The binder covers a surface made mostly of loops on an isochorismatase-like domain-containing protein from Eubacteriales. Leucine, isoleucine and aromatic side chains lie there among charged ones, with helical segments and a bit of strand alongside. All structures and binding effects described here are computed predictions, and none has been measured.

Target sequence: MKIKAKDTIAIVVDYQERLMPVMYEKEALLKNTAILLNGLKELGVPIAVTQQYTKGLGPTVKEIENVLGEYEPLEKIAFSSFDAVKEAIKGKKFVIVCGIEAHICVLQTLLDLKENGYIPVLVEDCLSSRTLHNKQIALERAKQEGVILTTYESILFELLEKAGTETFKKIQALIK

Starting minibinder, 65 residues: GARALLAEIVAVADEAGLGGSTALLFAKTVVENMDDDEDNDPEHLRFLRYMLEQVRKEAEAKRRQ

The binder's second helix lies across target Arg18, Leu19, Leu57, Phe79 and Arg130, while its third runs past target Tyr53, Lys55, Ile77 and Phe79. Every mutation is in the binder. Each variant is built from and compared with the reference, the best design so far, which is initially the starting sequence.

## Charges at 26 and 47

What happens when p.Phe26Arg in helix 2 is combined with p.Phe47Asp in helix 3? The variant ranks far lower, and the prediction cannot place it reliably on the target. In the reference, binder Phe26 nestles among target Leu19, Gln52, Leu57, Phe79 and Cys105, and Phe47 rests against target Tyr53 and Ile77. Putting charges into these largely nonpolar surroundings is probably costly, though the two effects cannot be separated.

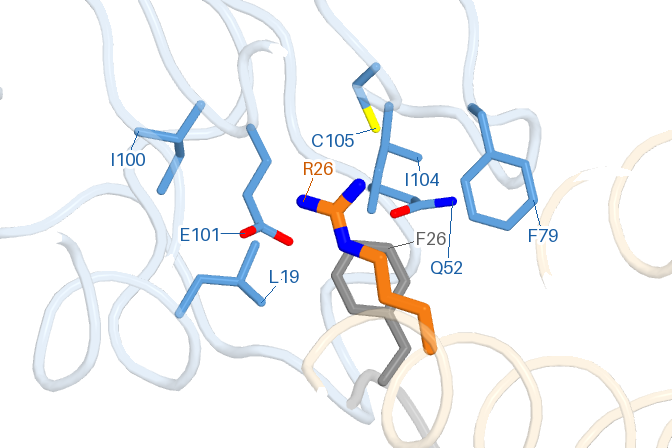
The p.Phe26Arg site, with the old side chain gray, the new one orange and target residues, including Leu19, Gln52 and Phe79, blue. The close-ups each come from a single predicted structure, whose polar contacts are dashed; some don't hold up in repeat predictions, and the text doesn't count them.

## Alanine at 25, lysine at 38

How does p.Leu25Ala in helix 2 fare alongside the loop mutation p.Glu38Lys? The pair ranks far lower. Binder Leu25 lies against target Leu19 and Arg130, whereas alanine only grazes Arg130. Lys38 loses the glutamate's faint contact with target Lys55, and binder Thr22 and Phe26 lose touch with target Phe79 and Cys105, respectively. Reduced nonpolar contact is a plausible cause, but the charge reversal may contribute.

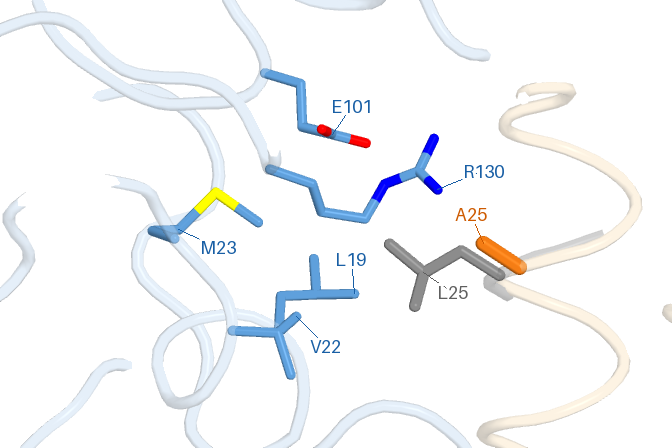
The p.Leu25Ala site with target Leu19, Val22, Met23 and Arg130.

## Phenylalanine at 25

What does p.Leu25Phe do by itself? It ranks higher and becomes the reference. The ring keeps target Leu19 and Arg130 and also reaches Val22 and Met23. Covering more of this hydrophobic patch seems to outweigh the loss of contact between binder Phe26 and target Cys105.

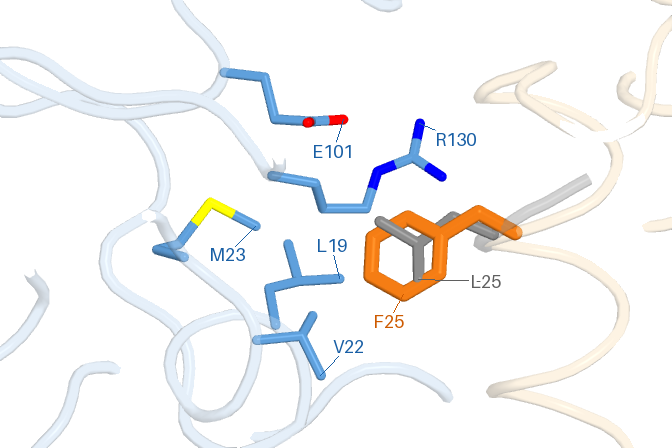
The p.Leu25Phe site with target Leu19, Val22, Met23 and Arg130.

## Leucine at 47

Can p.Phe47Leu stand in for the ring on helix 3? The variant ranks lower. Leucine still meets target Tyr53 and Ile77, and binder Phe26 and Val30 even gain contacts with target Cys105 and Leu57, respectively. The contacts alone do not explain the drop; perhaps a broad, flat ring fits beside Tyr53 better than a branched chain.

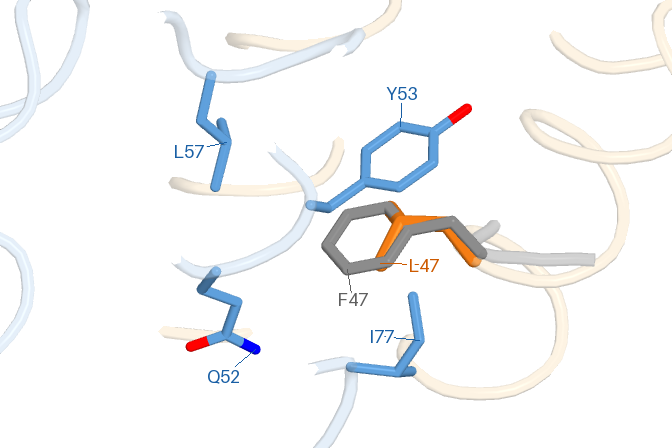
The p.Phe47Leu site with target Gln52, Tyr53, Leu57 and Ile77.

## Tyrosine at 26

Does adding a hydroxyl through p.Phe26Tyr matter? The variant ranks about level with the reference and is not kept. Tyrosine sits against the same target residues, Leu19, Gln52, Leu57 and Phe79. The site apparently accommodates the hydroxyl without rewarding it.

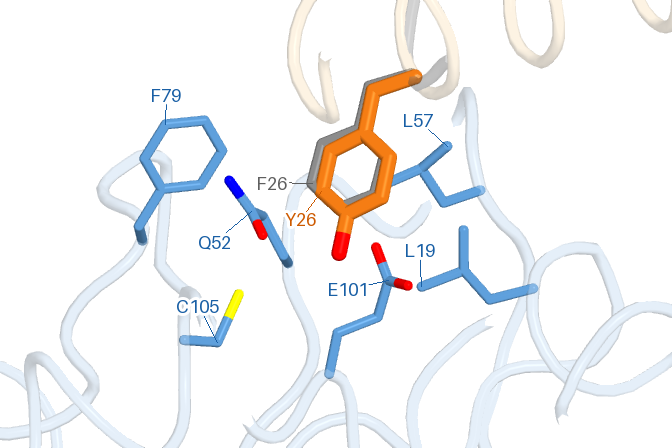
The p.Phe26Tyr site with target Leu19, Gln52, Leu57 and Phe79.

## Acids at 43 and 46

What follows from p.Glu43Asp and p.Arg46Glu, both in helix 3? The ranking is essentially unchanged, so the reference stands. Like the glutamate, binder Asp43 lies against target Tyr53 and Lys55, with a backbone hydrogen bond to the former and a salt bridge to the latter. Position 46 makes no lasting target contact with either charge. Binder Val30 gains contact with target Leu57, to no evident benefit.

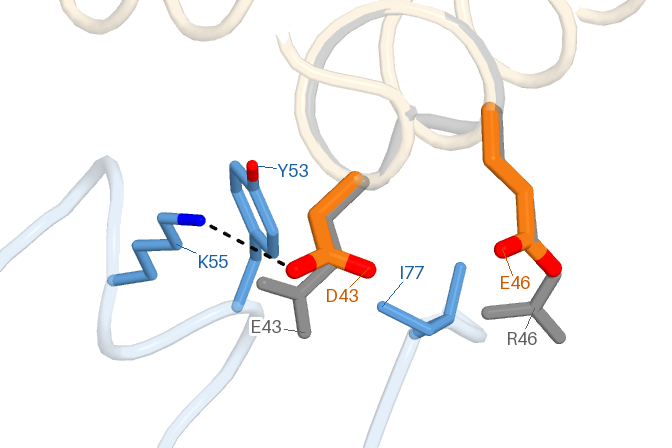
The p.Glu43Asp and p.Arg46Glu sites with target Tyr53, Lys55 and Ile77.

## Branched side chains at 12 and 46

Where do p.Val12Ile in helix 1 and p.Arg46Val in helix 3 leave the design? It ranks about the same, and neither is retained. Neither position engages the target consistently before or after, which probably explains the indifference.

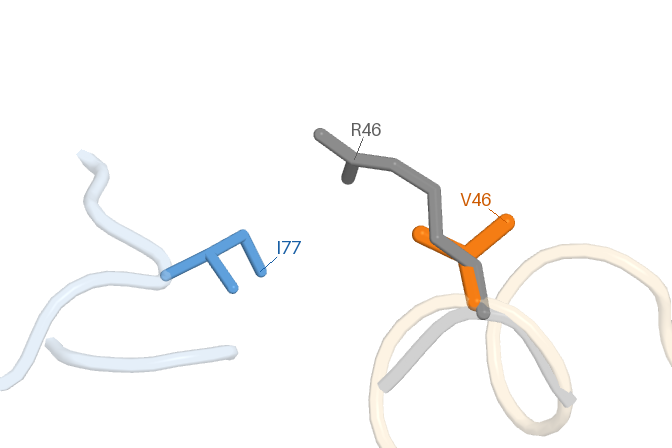
The p.Arg46Val site with target Ile77.

## Isoleucine at 29

What is the effect of p.Thr29Ile in helix 2? The ranking holds steady, and threonine stays. Both side chains rest against target Arg18 and Leu57. Both also branch close to the backbone, so shape may count for more here than the hydroxyl.

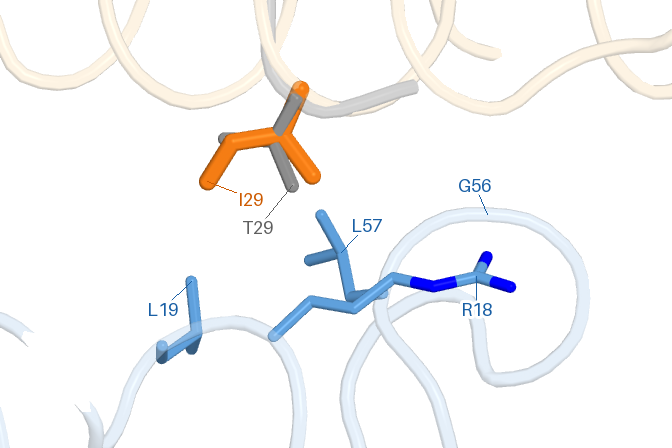
The p.Thr29Ile site with target Arg18, Leu19, Gly56 and Leu57.

## Leucine at 25, glutamate at 41

How does the reversal p.Phe25Leu perform with the loop mutation p.Asp41Glu? Together they rank lower. Leucine retains target Arg130 but gives up Leu19, Val22 and Met23. Binder Glu41 touches target Lys55 without the salt bridge that aspartate makes. The earlier comparison at 25 suggests that losing the ring accounts for at least part of the decline.

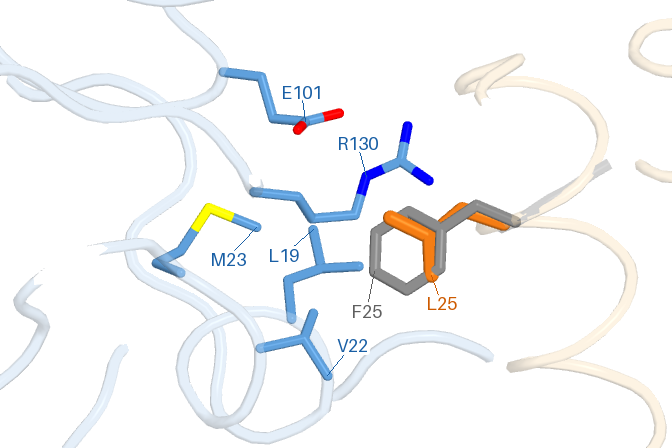
The p.Phe25Leu site with target Leu19, Val22, Met23 and Arg130.

## Glutamine at 45

Does p.Leu45Gln in helix 3 change the picture? The variant ranks much as the reference does and is set aside. Neither leucine nor glutamine holds a contact with the target, so the added polarity likely has little to act on.

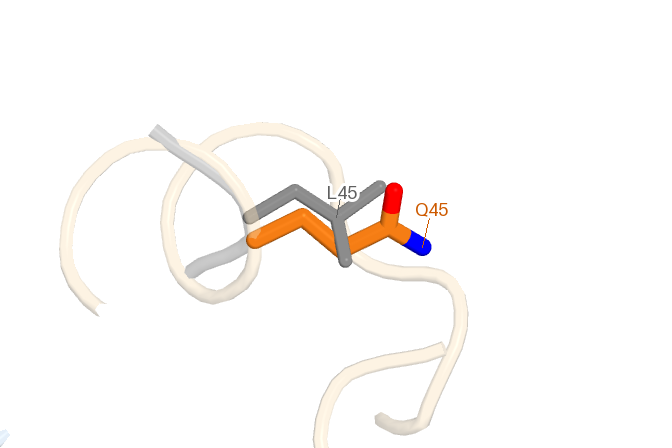
The p.Leu45Gln site, with no target residue near enough to draw.

## Arginine at 22

What comes of p.Thr22Arg, early in helix 2? This variant ranks far lower. In the reference, binder Thr22 touches target Phe79 and Ile104 and forms hydrogen bonds with Glu101 and Arg130. Arginine keeps the nonpolar contacts but loses those bonds, and binder Gln54 parts from target Phe79. Although Glu101 might seem to invite a positive charge, the site appears to suit a short hydroxyl side chain, and target Arg130 may repel the newcomer.

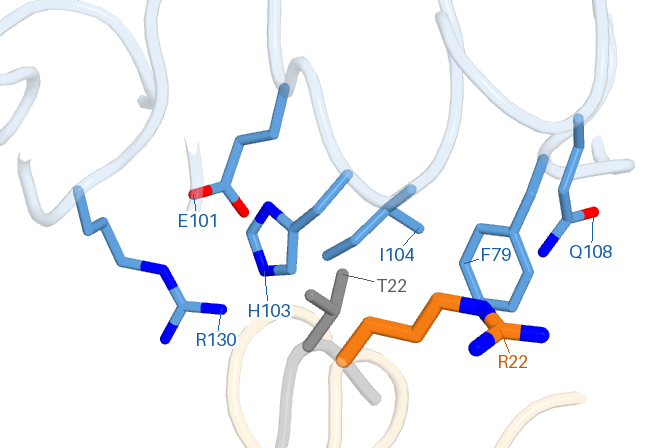
The p.Thr22Arg site with target Phe79, Glu101, Ile104 and Arg130.

## Phenylalanine at 23

How does the neighbouring mutation p.Ala23Phe turn out? It ranks lower. Binder Ala23 only brushes target Phe79, which both the new ring and binder Tyr50 now lean against. However, binder Thr22 loses target Phe79, Phe25 loses Met23, and Phe26 loses Gln52. The extra bulk seems to nudge helix 2 out of its fit.

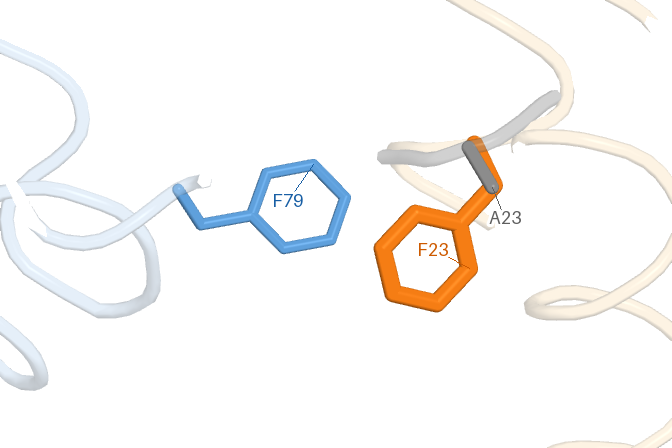
The p.Ala23Phe site with target Phe79.

## Valine at 45

What about p.Leu45Val in helix 3? There is no appreciable change in rank, and leucine remains. Valine also stays clear of the target, supporting the view that this position lies outside the interface.

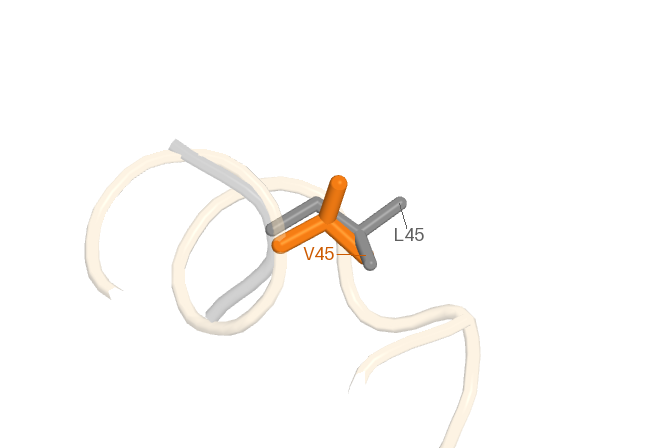
The p.Leu45Val site, with no target residue within drawing range.

## Tyrosine at 25, isoleucine at 29

What results from pairing p.Phe25Tyr with p.Thr29Ile? The combination ranks lower. Binder Tyr25 keeps target Val22 and Arg130 but loses Leu19 and Met23, while Ile29 preserves the contacts with target Arg18 and Leu57. Since p.Thr29Ile alone is neutral, tyrosine is the likelier cause. Its hydroxyl may shift the ring away from the hydrophobic patch.

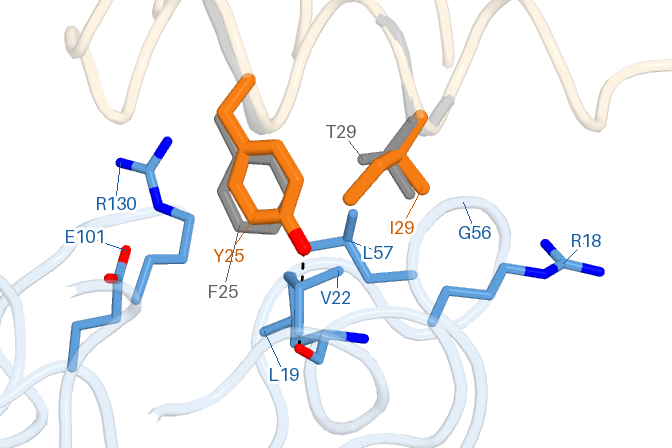
The p.Phe25Tyr and p.Thr29Ile sites with target Arg18, Leu19, Val22, Leu57 and Arg130.

## Leucine at 43, glutamate at 47

How do p.Glu43Leu and p.Phe47Glu fare together in helix 3? They rank far lower. Binder Leu43 keeps its interactions with target Tyr53 but loses Lys55, salt bridge included. Glu47 still touches target Tyr53 and gains a hydrogen bond to Gln52, yet leaves Ile77. Elsewhere, binder Phe26 regains target Cys105, and Tyr50 bonds to the backbone of target Phe79. These gains apparently cannot offset the lost ring and charge pair, whose separate costs are unknown.

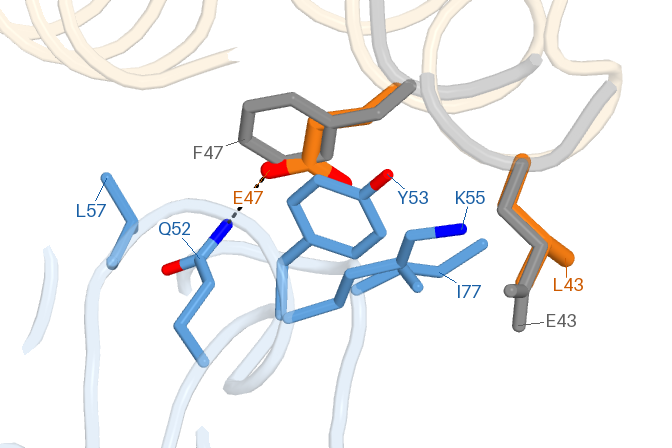
The p.Phe47Glu and p.Glu43Leu sites with target Gln52, Tyr53, Lys55 and Ile77.

## Valine at 25

Where does p.Phe25Val fall? It ranks far lower than the reference. Valine reaches only target Arg130, leaving Leu19, Val22 and Met23 behind. Being hydrophobic seems insufficient without the length to span the patch, and valine's weak preference for helices may add to the cost.

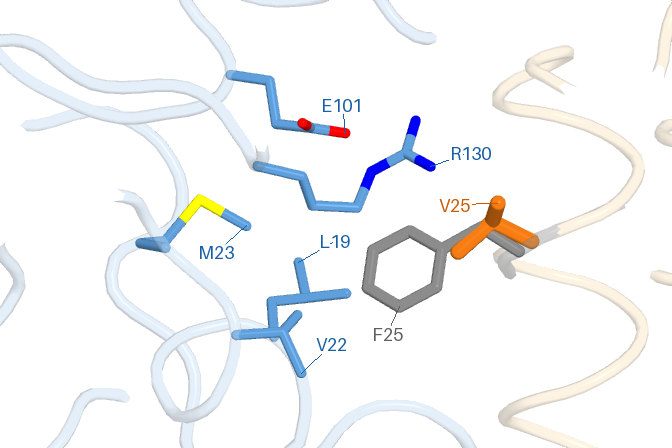
The p.Phe25Val site with target Leu19, Val22, Met23 and Arg130.

## Tyrosine at 26, leucine at 51

What happens when p.Phe26Tyr is joined by p.Met51Leu in helix 3? The variant ranks higher and becomes the reference. Binder Tyr26 keeps target Leu19, Gln52, Leu57 and Phe79, and Leu51 meets Phe79 as methionine does. The changes appear nearby: binder Phe47 adds target Gln52 and Leu57, Tyr50 forms a hydrogen bond to the backbone of target Phe79, and Phe25 loses target Met23. Helix 3 may be settling more snugly. Tyrosine alone is neutral, but leucine is never tried alone, so the gain could come from Leu51 or from the pairing.

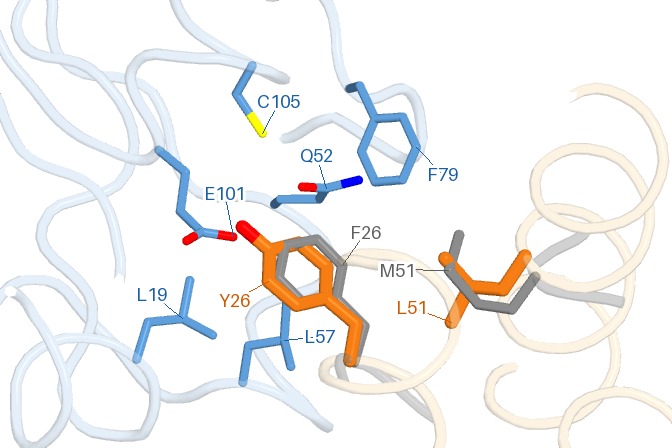
The p.Phe26Tyr and p.Met51Leu sites with target Leu19, Gln52, Leu57 and Phe79.

## What the target favors

The best design carries p.Leu25Phe, p.Phe26Tyr and p.Met51Leu. It ranks far higher than the starting design, and its interface is predicted with confidence.

Final sequence: GARALLAEIVAVADEAGLGGSTALFYAKTVVENMDDDEDNDPEHLRFLRYLLEQVRKEAEAKRRQ

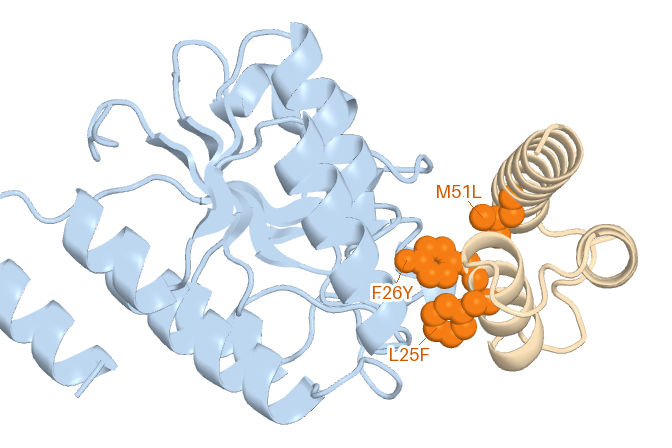
The whole final complex, with the target pale blue, the binder pale orange and side chains that differ from the start as orange spheres.

The predictions favor an aromatic core on the binder: phenylalanine at 25 over target Leu19, Val22 and Arg130, phenylalanine or tyrosine at 26 between target Leu19, Leu57 and Phe79, and phenylalanine at 47 beside target Tyr53 and Ile77. Leucine at 51, against target Phe79, is favored in company with Tyr26.

Around that core, they favor threonine at 22 for hydrogen bonds to target Glu101 and Arg130, and a small residue at 23. The best design also keeps Asp41 and an acid at 43 paired with target Lys55, though neither is tested alone. Binder His44 and Tyr50 form hydrogen bonds with target Tyr53 and the Phe79 backbone, respectively, but are never varied. Positions 12, 29, 45 and 46 tolerate the substitutions tried.

The predictions argue against smaller side chains or tyrosine at 25, leucine at 47, arginine at 22 and bulk at 23. Every variant that puts a charge in place of the ring at 26 or 47 also ranks far lower.